Editing a nanobody against a Bacillota HTH-like domain

The target, an HTH-like domain-containing protein from Bacillota: MRSSYYDSKNKQESNRARENKELTEKIKEIHLKSSKRYGAPKIHEALKKASYVVSEKRVQRLMKKAGIRSIITKK

The starting binder, a nanobody numbered sequentially along its chain: QVQLVESGGGLVQPGGSLRLSCAASGSISNILDMGWYRQAPGEQRESVASMDDDDKGNYADSVKGRFTISRDNAKNTVALQMNSLKPEDTAVYYCHAEIEDYDYEYDYWGQGTQVTVSS

The site spans helical target residues, including R16, E19, K57, R61 and K65, and loop residues S51, V53, V54 and S55. The binder initially meets the basic residues with acidic side chains from all three CDRs, while its framework and CDR2 lie against the loop. Every structure and binding effect here is computed, and none is measured. Each variant is built on the reference, the best design so far, and compared with it.

Q: True or false: with L32P/N58E, the binder is predicted to bind less well than the reference.

A: True, predicted binding falls. In the reference, L32 in CDR1 rests against target R61, and N58 in CDR2 against target V54 and S55. The variant has no reliable pose. Proline may strain CDR1, or glutamate may suit the uncharged loop residues poorly.

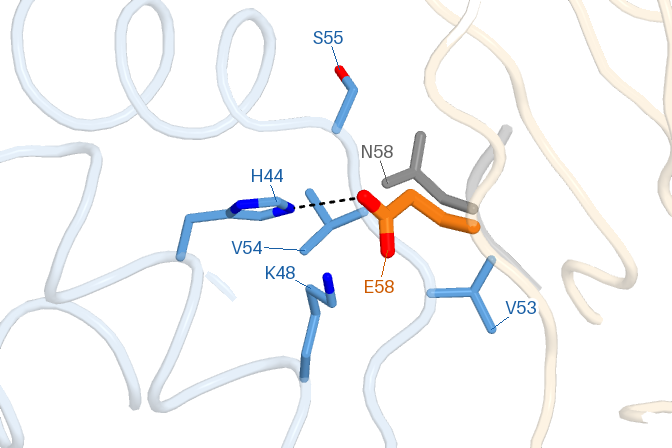
N58E near target H44, V53, V54 and S55, with the old side chain gray, the new one orange and target residues blue. Only one of the repeated predictions is pictured each time, with dashes for its possible hydrogen bonds; the description keeps to bonds found in a majority of the models.

Q: Does D52N/Y108F disrupt the modelled association?

A: Yes, severely. Binder D52 in CDR2 hydrogen-bonds to target S55 and lies against K57, while Y108 in CDR3 only grazes target S8. The variant cannot be placed with confidence. Losing negative charge beside a lysine is a plausible cause, though the edits are not separated.

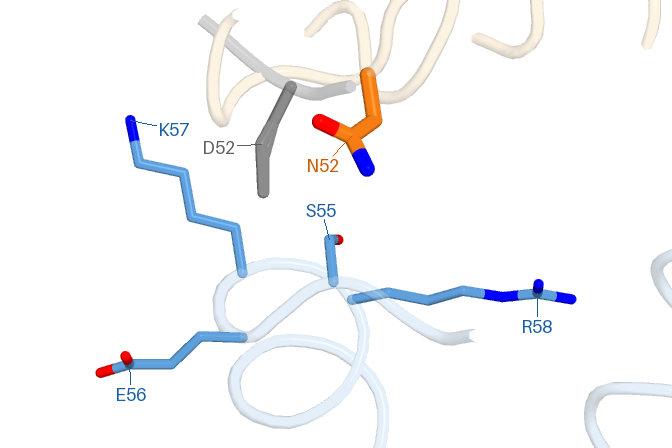
D52N near target S55, K57 and R58.

Q: What verdict would you give L32F/D33N for predicted binding?

A: Very unfavourable. These CDR1 edits put a bulky ring where leucine meets target R61 and remove the charge behind binder D33's salt bridge to target R16. Either could explain why no dependable pose emerges.

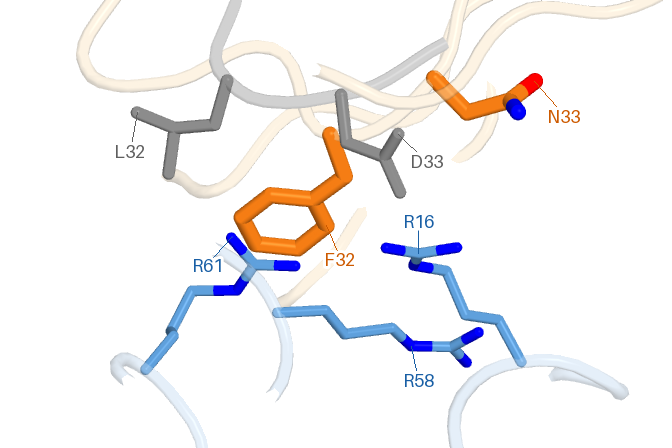
L32F/D33N near target R16, R58 and R61.

Q: Predicted gain, loss or no change from E98R?

A: A large loss. Binder E98 in CDR3 forms salt bridges with target R16 and R61. An arginine here probably turns that attraction into repulsion, and the binder's placement becomes uncertain.

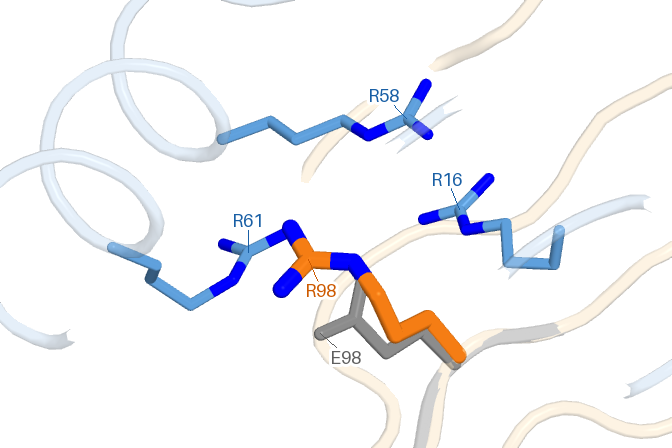
E98R, laid onto the earlier design's pose, near target R16, R58 and R61.

Q: True or false: L32E/Y59L lowers predicted binding.

A: True, and by a lot. Binder L32 contacts target R61, whereas Y59 in CDR2 only brushes target V53. Glutamate might seem a natural partner for arginine, yet the variant finds no convincing pose. The contacts do not reveal which edit is responsible.

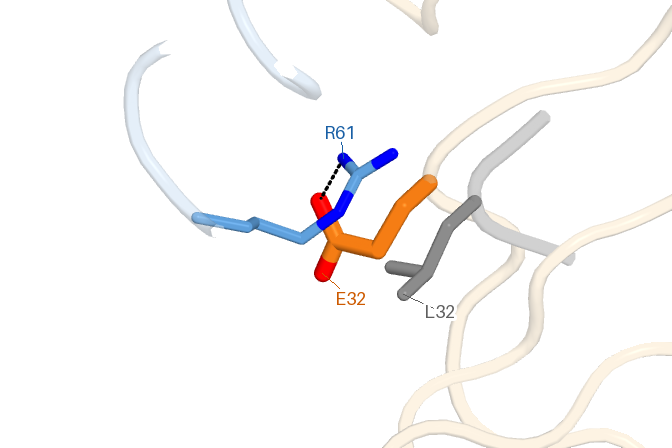
L32E near target R61.

Q: Is E105Q expected to disrupt association?

A: No, predicted association improves, and this variant becomes the reference. In CDR3, the salt bridge to target K65 gives way to a hydrogen bond. Glutamine keeps a polar partner for the lysine and may ease charge crowding in this very acidic binder loop.

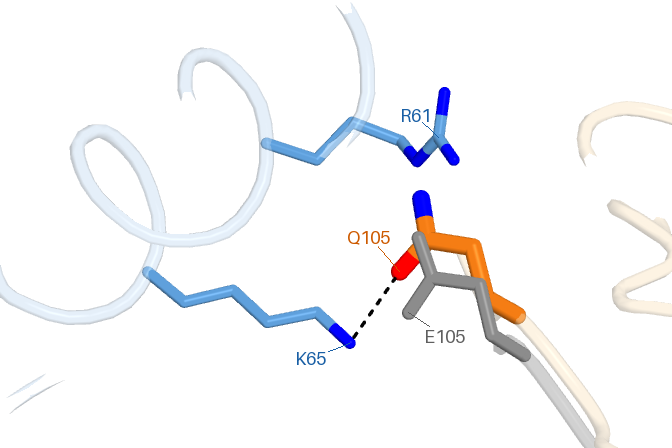
E105Q near target R61 and K65.

Q: What is your verdict on G57P?

A: Strongly unfavourable; modelled binding drops sharply. Binder G57 in CDR2 has no lasting target contact, yet the variant loses any trustworthy pose. Proline restricts the backbone and may distort the loop that presents binder D52 and N58.

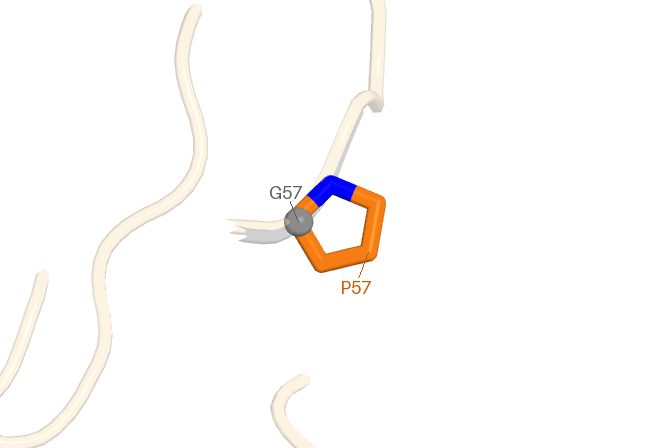
L-proline replacing glycine in G57P, with no target residue close enough to draw.

Q: Gain, loss or no change in computed binding from L32G?

A: A large loss, with no well-defined pose. Glycine removes the side chain that lies against target R61 and adds flexibility to CDR1. Because this edit comes alone, it shows that position 32 matters.

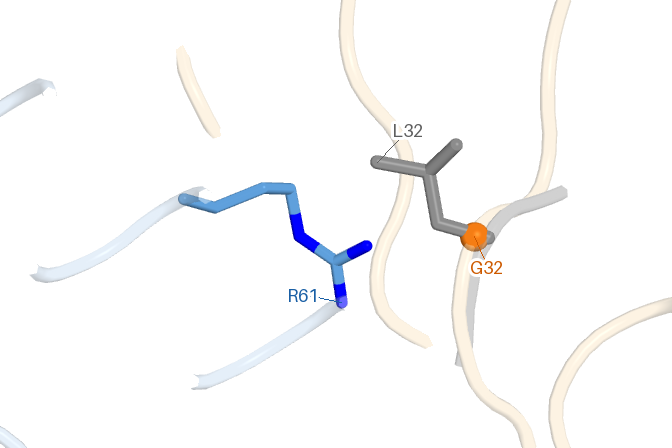
L32G, laid onto the earlier design's pose, near target R61.

Q: True or false: N30K/D103G leaves predicted binding below that of the reference.

A: False; the prediction improves, and both edits join E105Q in the reference. Neither position 30 in CDR1 nor 103 in CDR3 touches the target steadily, before or after, so contacts do not explain the gain. Loop shape or reduced negative charge may contribute.

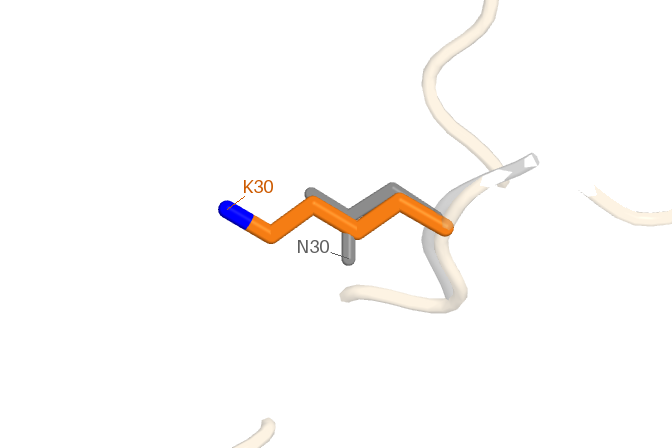
N30K, with no target residue close enough to draw.

Q: Does D55K disrupt the computed association?

A: No, it is about the same, and the reference stays. Binder position 55 in CDR2 makes no persistent contact as aspartate or lysine. Unlike at binder E98, reversing the charge is tolerated, presumably because no salt bridge is at stake.

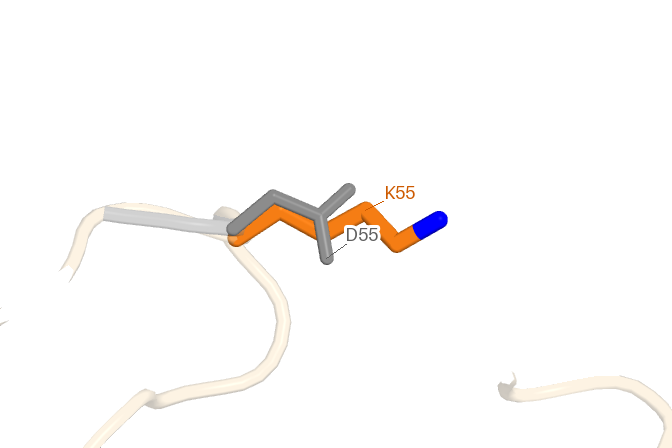
D55K, with no target residue near enough to show.

Q: How would you judge S50R/D54L for predicted binding?

A: Very unfavourable. In CDR2, the small S50 skims target V53, V54 and S55, and D54 lies against target K57. The variant has no credible pose. Arginine may crowd the target loop, while leucine removes an acid from beside the lysine.

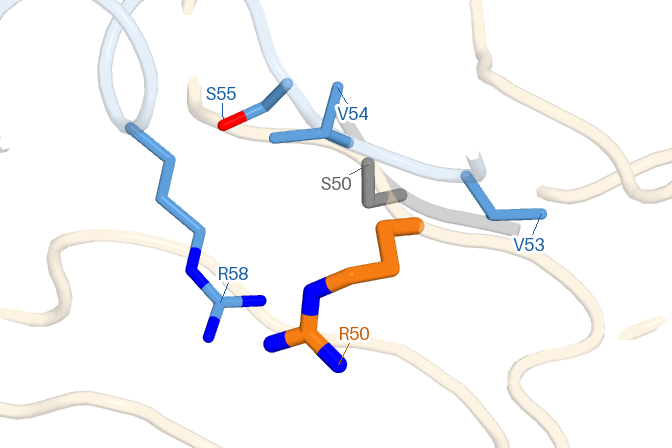
S50R near target V53, V54, S55 and R58.

Q: Predicted gain, loss or no change from S50I?

A: A loss. Isoleucine packs against target V53, which serine only skims, but the pose shifts. Even a new salt bridge between binder D33 and target R61 does not compensate. The space at position 50 seems better suited to a small side chain.

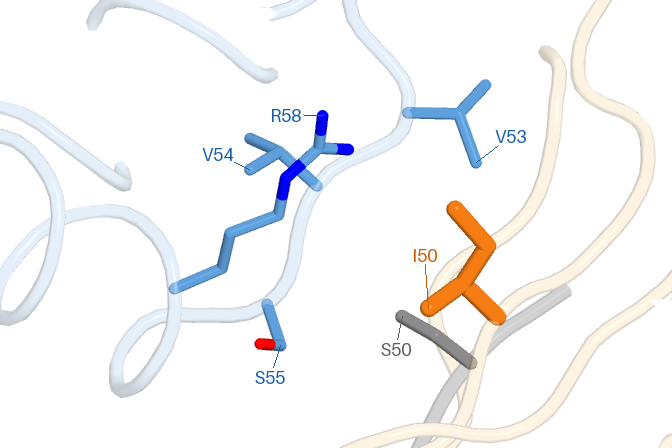
S50I near target V53, V54, S55 and R58.

Q: True or false: with D52G/Y106F, modelled binding declines.

A: True. In the current reference, binder D52 also forms a salt bridge with target R61. Glycine gives up that bridge, the S55 hydrogen bond and the K57 contact. In CDR3, Y106 rests on target R2, but phenylalanine does not. Binder D33 picks up bonds to S55 and R61, perhaps softening the loss, while binder D54 slips off K57 and N58 off S55.

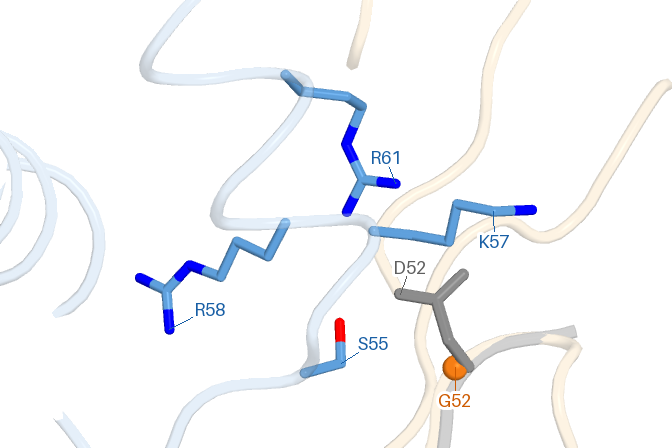
D52G near target S55, K57, R58 and R61.

Q: Is N58Y/Q105W predicted to disrupt association?

A: Yes. Tyrosine keeps the contacts with target V54 and S55 and reaches H44, while tryptophan trades the K65 hydrogen bond for packing against target R61 and K65. The pose moves, and binder D52 loses its bonds to S55 and R61. Binder D33 takes these over and D54 forms a salt bridge with target K57, but the added bulk apparently costs more than it returns.

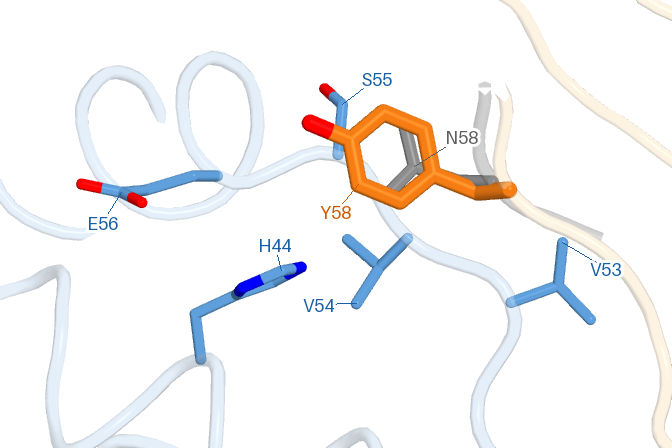
N58Y near target H44, V53, V54 and S55.

Q: What verdict would you give L32N/Y104E?

A: Favourable; predicted binding rises, and both edits enter the reference. Asparagine keeps leucine's contact with target R61, and neighbouring binder D33 gains a salt bridge to that arginine. Position 104 in CDR3 has no steady contact either way. A similarly sized, polar residue at 32 may help D33 reach R61, but neither edit can take sole credit.

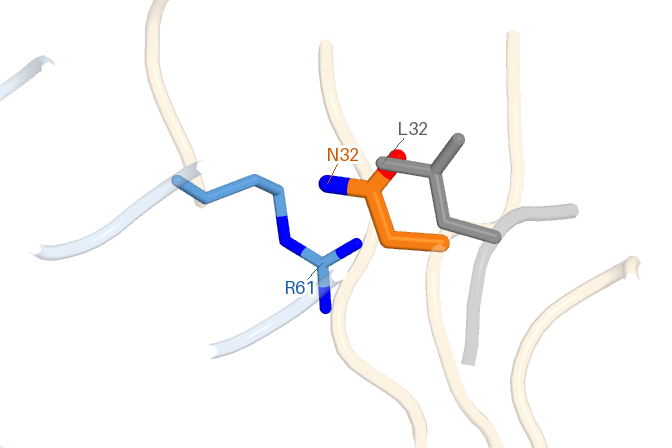
L32N near target R61.

Q: Gain, loss or no change in the prediction from S50L/D54S?

A: A large loss. Leucine presses against target V53, V54 and S55, while serine gives up the contact with target K57. The binder shifts: its D52 loses the bonds to S55 and R61, and its N58 leaves S55. New contacts, from binder D33 to S55 and from D52 and D53 to K57, do not make up for this. As with S50I, bulk at 50 may displace CDR2.

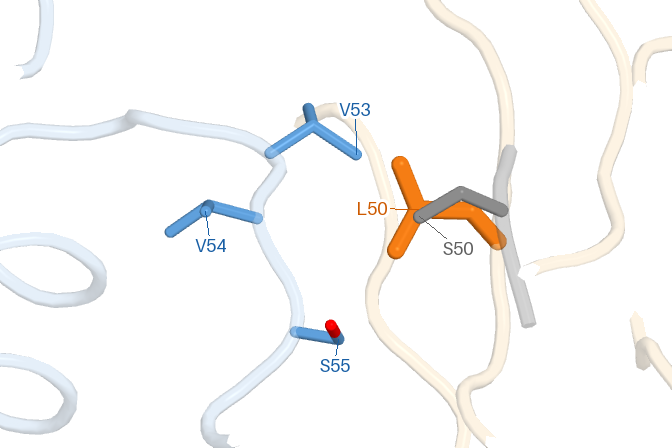
S50L near target V53, V54 and S55.

The best design overall carries N30K/L32N/D103G/Y104E/E105Q. It is predicted to bind far better than the start, with moderate confidence in its interface.

Its sequence: QVQLVESGGGLVQPGGSLRLSCAASGSISKINDMGWYRQAPGEQRESVASMDDDDKGNYADSVKGRFTISRDNAKNTVALQMNSLKPEDTAVYYCHAEIEDYGEQYDYWGQGTQVTVSS

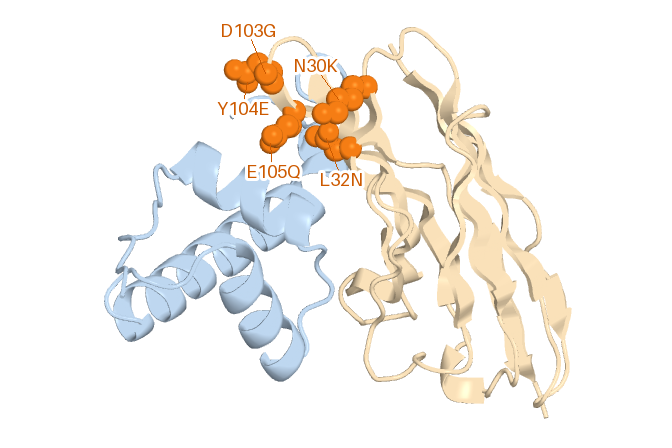
The final complex, with the target pale blue, the binder pale orange and side chains that differ from the start as orange spheres.

The predictions favour an acidic binder surface facing the target's basic residues: D33 and E98 for R16 and R61, D107 for R16, D52 for R61 and S55, and D53 and D54 for K57. Binder Y37, H96 and W109 add contacts around target R16, although they are never varied.

They also favour a small serine at binder position 50, asparagine at 58, glycine at 57 and a medium-sized, uncharged side chain at 32. At 105, glutamine is preferred to glutamate, though its K65 bond is not evident in the final model. The modelled changes to avoid are positive charge at 98, glycine at 32, proline at 57 and bulk against the target's V53 to S55 loop, where extra contact comes with a shifted pose and weaker predicted binding.